Biochemist: A tryptophan sits just ahead of the paired cysteines in this archaeal thiol reductase thioredoxin, and a 94-residue minibinder is modelled against that surface.

The target sequence is: MTVRLTDFYADWCGPCKTQDPILEELEADYEDVEFAKVDVDEEQEVANEYQVRSLPTLVIENDDGIVERFVGVTQRGDLEDALSDAGV

The starting binder is: SLRRRVRELVREVLRNPERYSEEEALEIFRRFFREIGADVDSEDKQKALRFIVFIVRNPSKERSEEEVIELVMLQIENFLEDKPELLEELRRGR

A model of the two together, with the target as the first chain:
């Protein structure tokens, strides 16, 4: 089971900057999770495919599909719960 | 109020997808925000406006019109973070 957390962001997005350190600390503790970042200014088609309409948006998915979607700054505890639901 | 004027602009573009191309919508938003004193020329601001136009022209099928407008208003608040006086005026909601 492959688990991925994708951070949809843009450089002009202030709240995305608040999210960054939370994800950095989480990544250090979850070696079995792929952490990806999608810059919506560079990859609009990917953002559209995931129906991203607000920033930041975090998507946790596994081999079965999207497990959870978070809109706005999301705290570690909620992310950990969703990772557990995804199989981590 | 500023909030009402911005919402009317968003609604006009949202309701008329055939009337406005992407570039026409962008120019409408750029002109409006320039007139009220926002920065619309920096690279980051142009990118932010393009994202706003993207949302308005590609509404989620799962959301009502009002829900889409509220999401767009949140992005406009982010867009105005460098102009606290405009942001405060937008948030008063009169």

How do they meet?

Structural biologist: On the binder's third helix, D44, K47, A48 and F51 gather around that tryptophan, target W12. Binder F51, F54, I55 and N58 meet target R53, in another loop, while Q75 and N78 on helix 4 reach target S54 and P15. All structures and outcomes here come from computation, and none from a laboratory measurement.

Biochemist: What does the binder mutation F54R do in round one?

Structural biologist: It is predicted to leave binding about the same, so the starting design remains the current lead. On helix 3, the phenylalanine lies against target N48 and R53, whereas arginine hydrogen-bonds to target Q44. Binder K47 also loses touch with target D41, and binder R63 approaches the similarly charged target R69. Gains and losses may cancel.

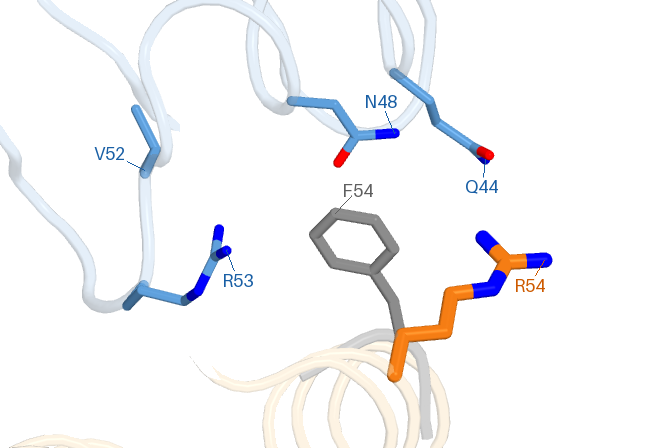
Binder F54R is shown near target Q44, N48, V52 and R53, with the old side chain gray, the new one orange and target residues blue. In every panel, a dashed line is a polar contact in that particular model; the description keeps to bonds found in a majority of the models.

Biochemist: And I55V, next door?

Structural biologist: That is predicted to boost binding, and it becomes the current lead. Both side chains rest against target R53. Valine is one carbon smaller and may fit more comfortably, but the contacts alone don't explain the gain.

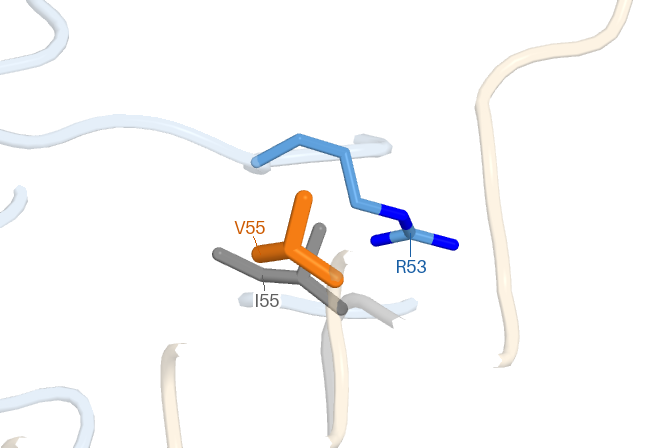
Binder I55V is shown beside target R53.

Biochemist: Round three moves to helix 4 with V68L.

Structural biologist: Predicted binding gets a boost, and L68 joins V55 in the current lead. Valine has no consistent contact with the target, but the longer leucine reaches target R53, whose hydrocarbon stem can suit a nonpolar neighbor. The nearby binder loop engages too: S60 hydrogen-bonds to target Q51, R63 to that residue's backbone, and E62 forms a salt bridge with target R69.

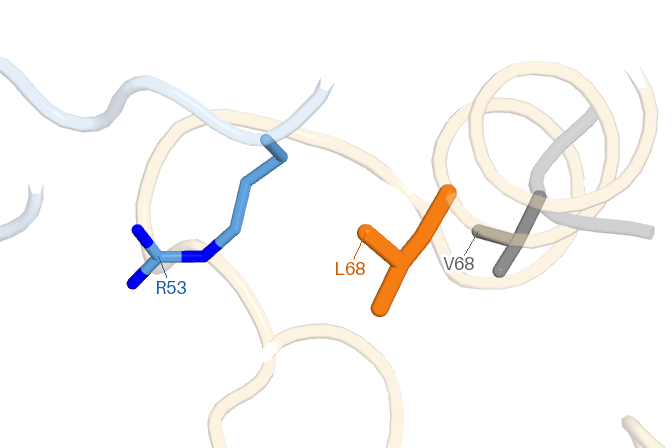
Binder V68L appears with target R53.

Biochemist: What about V55T?

Structural biologist: It is predicted to diminish binding, so valine stays. Threonine has nearly the same shape and still touches target R53, but it swaps a methyl for a hydroxyl. That polar group probably sheds water without finding a compensating partner.

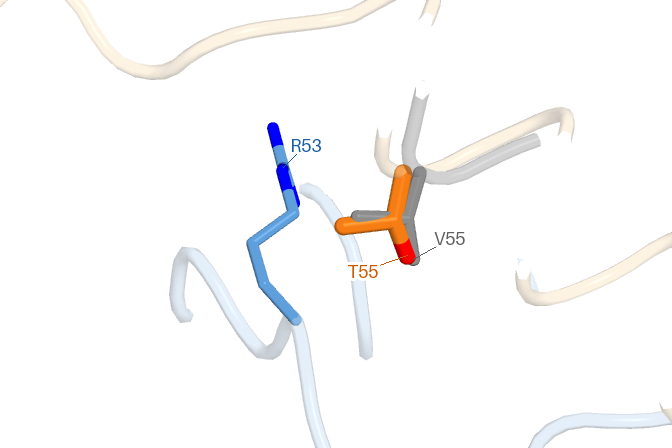
Binder V55T is drawn next to target R53.

Biochemist: Round five combines F54R+V72D.

Structural biologist: The pair is predicted to boost binding greatly, and both enter the current lead. R54 hydrogen-bonds to target Q44, where phenylalanine lay against target Q44 and N48. On helix 4, V72 has no lasting contact, while the negative D72 forms a salt bridge with target R53. Binder V55 gains a backbone hydrogen bond to that arginine, and binder L71 shifts onto it from target S54. Binder E62 trades its bridge to target R69 for a hydrogen bond to target Q51. Since F54R alone changes little, D72 is the likelier cause, though that comparison involves an earlier design.

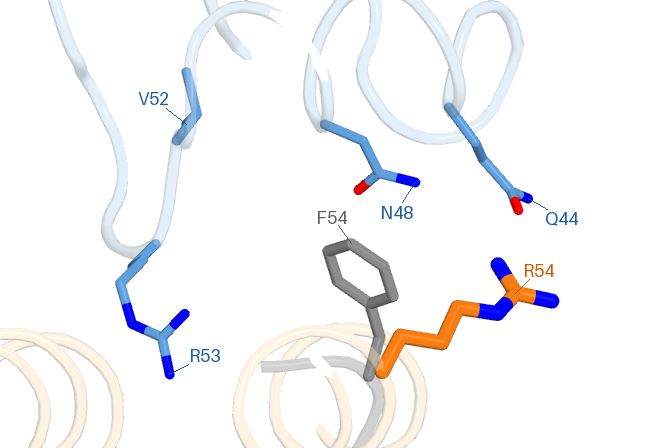
Binder F54R is shown among target Q44, N48, V52 and R53.

Biochemist: How does Q75I fare?

Structural biologist: Binding is predicted to diminish, and Q75 is kept. This helix 4 glutamine hydrogen-bonds to target S54 and the backbone of target L55. Isoleucine touches both, plus target W12, and has a backbone hydrogen bond to S54, but its side chain cannot form any. Binder N78 also loses its bond to the L55 backbone. Extra nonpolar contact apparently cannot replace that polar network.

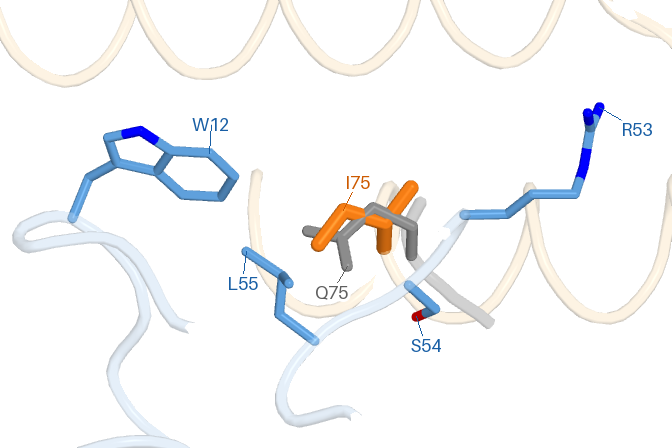
Binder Q75I appears with target W12, R53, S54 and L55.

Biochemist: And D44G, on helix 3?

Structural biologist: Predicted binding is essentially unchanged, and the current lead stands. Aspartate leans on target W12, while glycine hardly reaches it, suggesting that this contact contributes little.

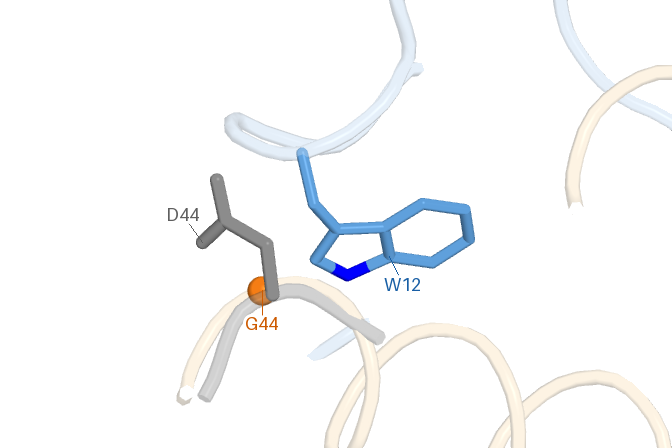
Binder D44G is shown beside target W12.

Biochemist: One helical turn along comes A48L.

Structural biologist: That is predicted to diminish binding sharply, so it is dropped. Alanine and leucine both contact target W12, which leaves the cause open. My inference is that the gap beside the ring is too narrow for leucine.

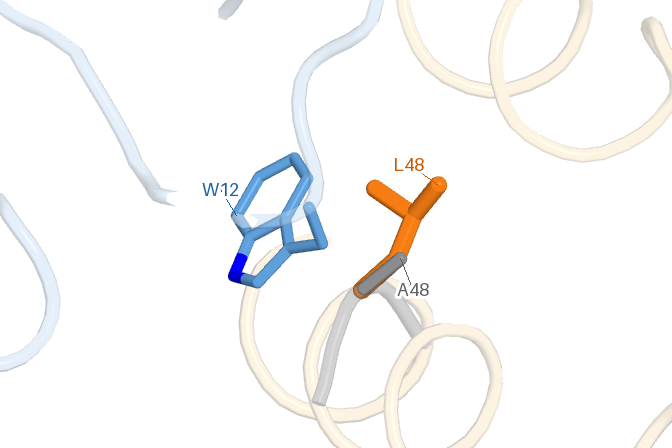
Binder A48L is drawn with target W12.

Biochemist: What happens with L14D+N78I?

Structural biologist: Modelled binding is much diminished, and neither is kept. Position 14, on helix 1, only grazes target R53 before and after. On helix 4, N78 hydrogen-bonds to the backbone of target L55, whereas isoleucine sits against target P15. Binder E62 also loses its bond to target Q51. Those losses may matter, or aspartate may disturb the binder's own hydrophobic packing; this round cannot separate them.

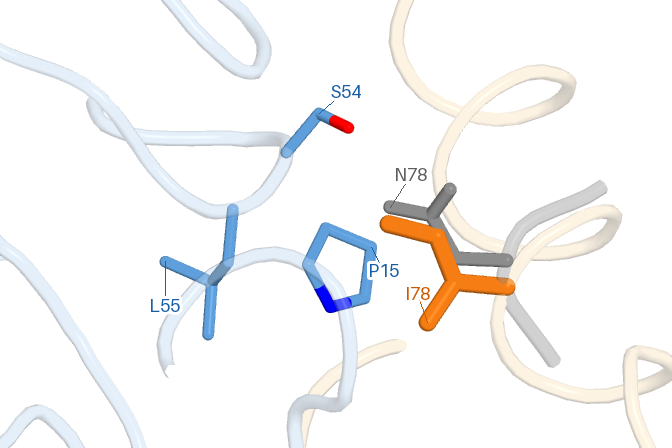
Binder N78I is shown with target P15, S54 and L55.

Biochemist: Round ten is A48G.

Structural biologist: It makes little predicted difference, so alanine stays. Removing the methyl leaves only a glancing contact with target W12. Taken with the leucine result, this suggests that being small matters more here than touching the ring.

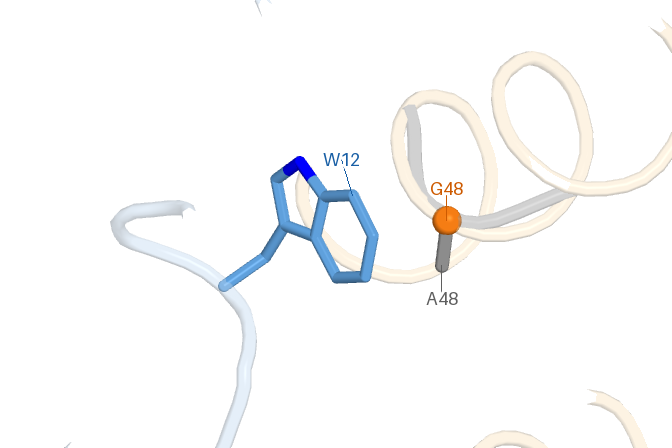
Binder A48G appears beside target W12.

Biochemist: What of F51A+L68A?

Structural biologist: Together they are predicted to diminish binding severely, and both are discarded. In the current lead, F51 nestles among target W12, V40, R53 and L55, and L68 flanks that same arginine. The variant cannot be placed reliably, so its contacts are unknown. Lost nonpolar bulk is a plausible cause, but neither mutation can be singled out.

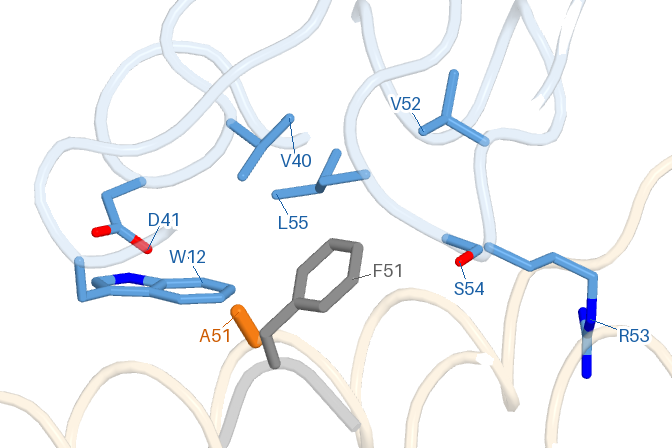
Binder F51A, with the variant laid onto the earlier design's pose, is shown with target W12, V40, R53, L55 and their neighbors.

Biochemist: And L71H, on helix 4?

Structural biologist: The prediction is diminished binding, so leucine remains. It spans target R53 and V71, while histidine keeps only the arginine contact. Binder R63 and Q75 lose their hydrogen bonds to target Q51 and S54, respectively, and binder E81 leaves target P15. A polar ring seems a poor match beside the target's valine.

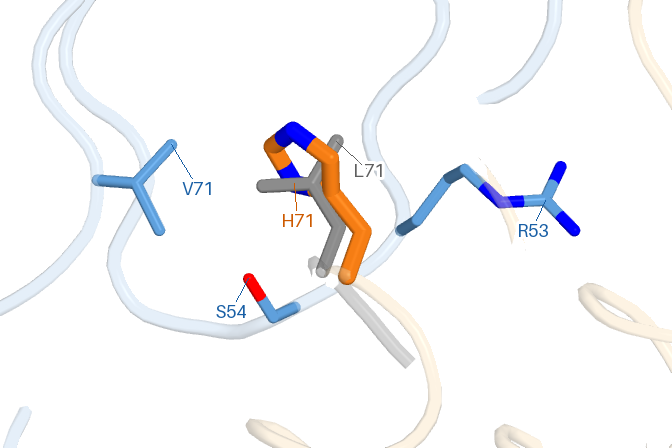
Binder L71H is drawn with target R53, S54 and V71.

Biochemist: What does D72I do?

Structural biologist: It is predicted to diminish binding and is set aside. The salt bridge to target R53 gives way to a faint touch, and binder E62 and E81 lose their contacts with target Q51 and P15. This single mutation supports the idea that the negative charge matters in round five.

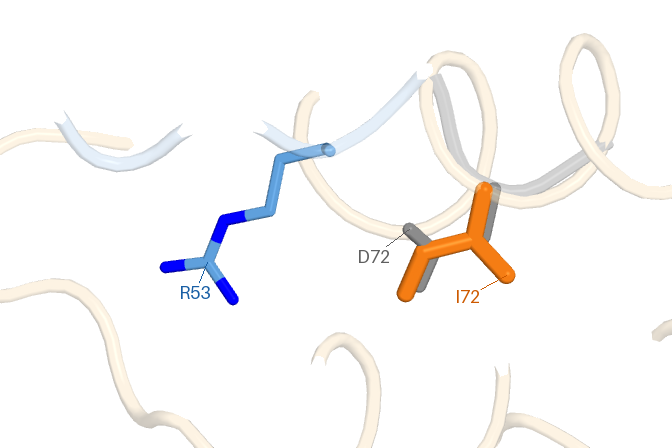
Binder D72I is shown near target R53.

Biochemist: Round fourteen pairs F51Y+L71F.

Structural biologist: Expected binding diminishes, and the current lead holds. Tyrosine keeps the phenylalanine's neighbors and adds a hydrogen bond to the backbone of target R53. F71, like leucine, touches target R53 and V71. However, binder R54 loses its bond to target Q44. Either larger side chain might strain the fit, so an added hydrogen bond is no guarantee of a gain.

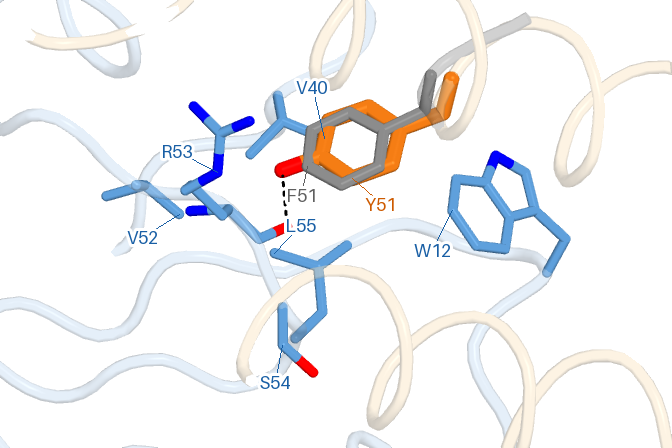
Binder F51Y appears among target W12, V40, V52, R53, S54 and L55.

Biochemist: How about R54K?

Structural biologist: Predicted binding holds steady, and arginine is retained. Lysine keeps the charge but loses the hydrogen bond to target Q44, scarcely brushing it. That bond looks dispensable, so its loss probably doesn't explain the previous round.

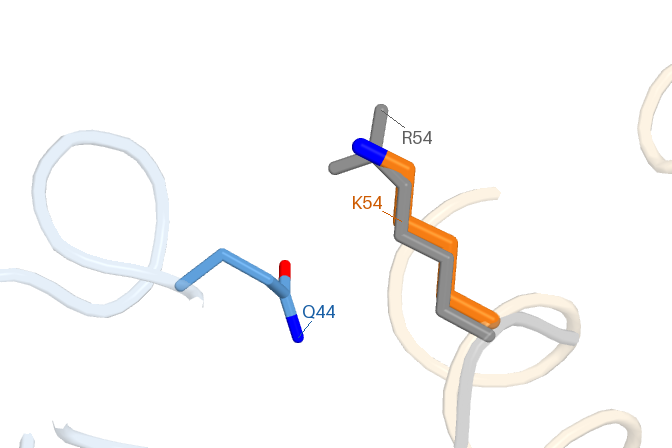
Binder R54K is shown beside target Q44.

Biochemist: And F51V+P59W?

Structural biologist: This pair is predicted to diminish binding greatly and is not carried forward. Valine replaces the ring lodged between target W12 and R53, while tryptophan replaces a loop proline that only skims the arginine. No dependable bound arrangement emerges. Both variants that shrink F51 fare badly, which implicates the ring, though each carries another mutation, and losing proline could reshape the loop.

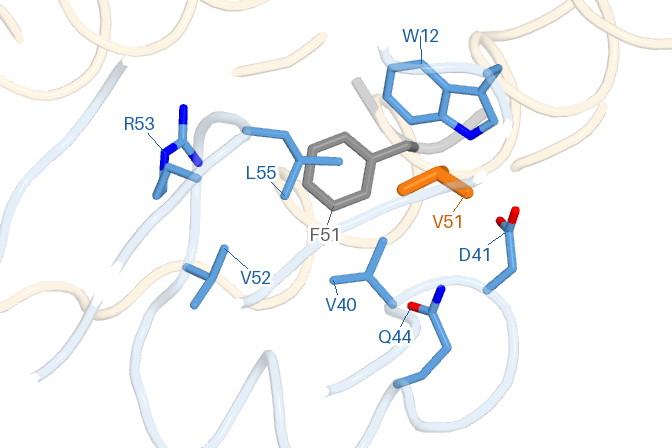
Binder F51V is drawn with target residues including W12, V40, R53 and L55.

Biochemist: D44R reverses a charge. What follows?

Structural biologist: No real change in binding is predicted, so aspartate stays. Arginine keeps the contact with target W12 and adds a hydrogen bond to its backbone. With aspartate, glycine and arginine all comparable, this position appears permissive.

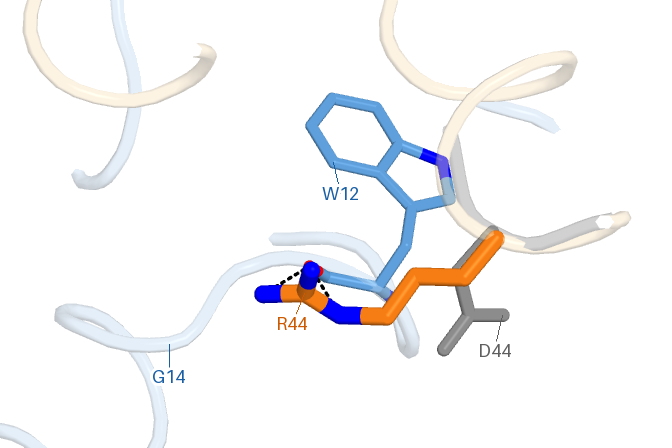
Binder D44R appears with target W12 and G14.

Biochemist: What about K47W+E81M?

Structural biologist: Computed binding is about level, and neither is adopted. On helix 3, tryptophan keeps the lysine's contact with target W12 and adds target D41. In a loop, methionine touches target P15 as glutamate does. Binder R54 exchanges its bond to target Q44 for one to the backbone of target V40 and a salt bridge with D41. The extra contacts bring no evident net benefit.

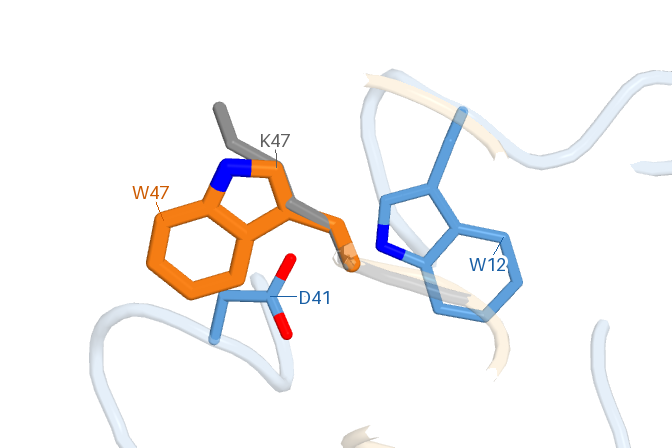
Binder K47W is shown with target W12 and D41.

Biochemist: And E62S?

Structural biologist: It is predicted to leave binding much as it is, so glutamate remains. Either loop residue hydrogen-bonds to target Q51, suggesting that the charge is unnecessary there.

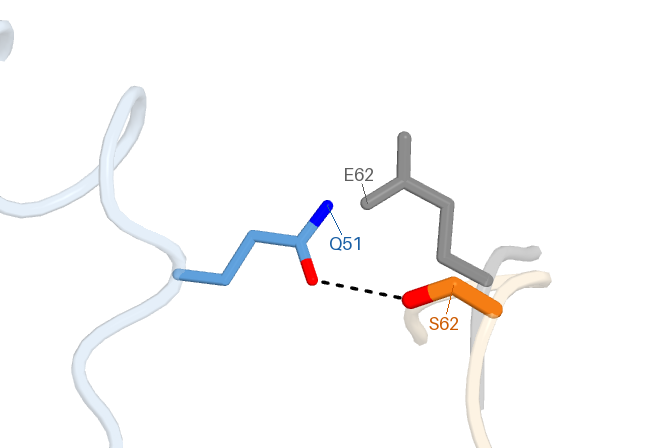
Binder E62S is drawn beside target Q51.

Biochemist: Which design ranks best overall?

Structural biologist: The one from round five, carrying F54R+I55V+V68L+V72D. It is predicted to bind far better than the start, with a confidently modelled interface.

Its sequence is: SLRRRVRELVREVLRNPERYSEEEALEIFRRFFREIGADVDSEDKQKALRFIVRVVRNPSKERSEEELIELDMLQIENFLEDKPELLEELRRGR

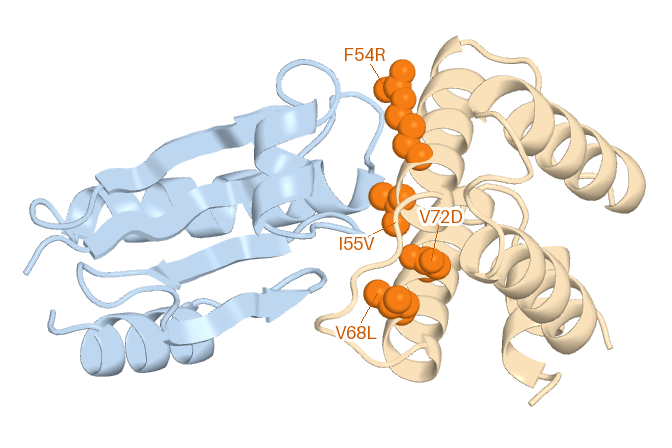
The whole final complex is shown with the target pale blue, the binder pale orange and side chains that differ from the start as orange spheres.

Biochemist: So what does this target want from a binder?

Structural biologist: The predictions favor surrounding target R53 with nonpolar side chains and an opposite charge: on the binder, valine at 55, leucines at 68 and 71, and aspartate at 72. They also favor phenylalanine at binder 51, reaching across to target W12, and a small residue at 48. Binder Q75, and possibly N78, should stay as amides that can hydrogen-bond around target S54 and L55. Binder positions 44, 54 and 62 look tolerant, as do 47 and 81 when changed together. The predictions argue against bulk at 48, polar replacements at 55 or 71, nonpolar ones at 72 or 75 and, on the evidence of paired mutations, shrinking the ring at 51.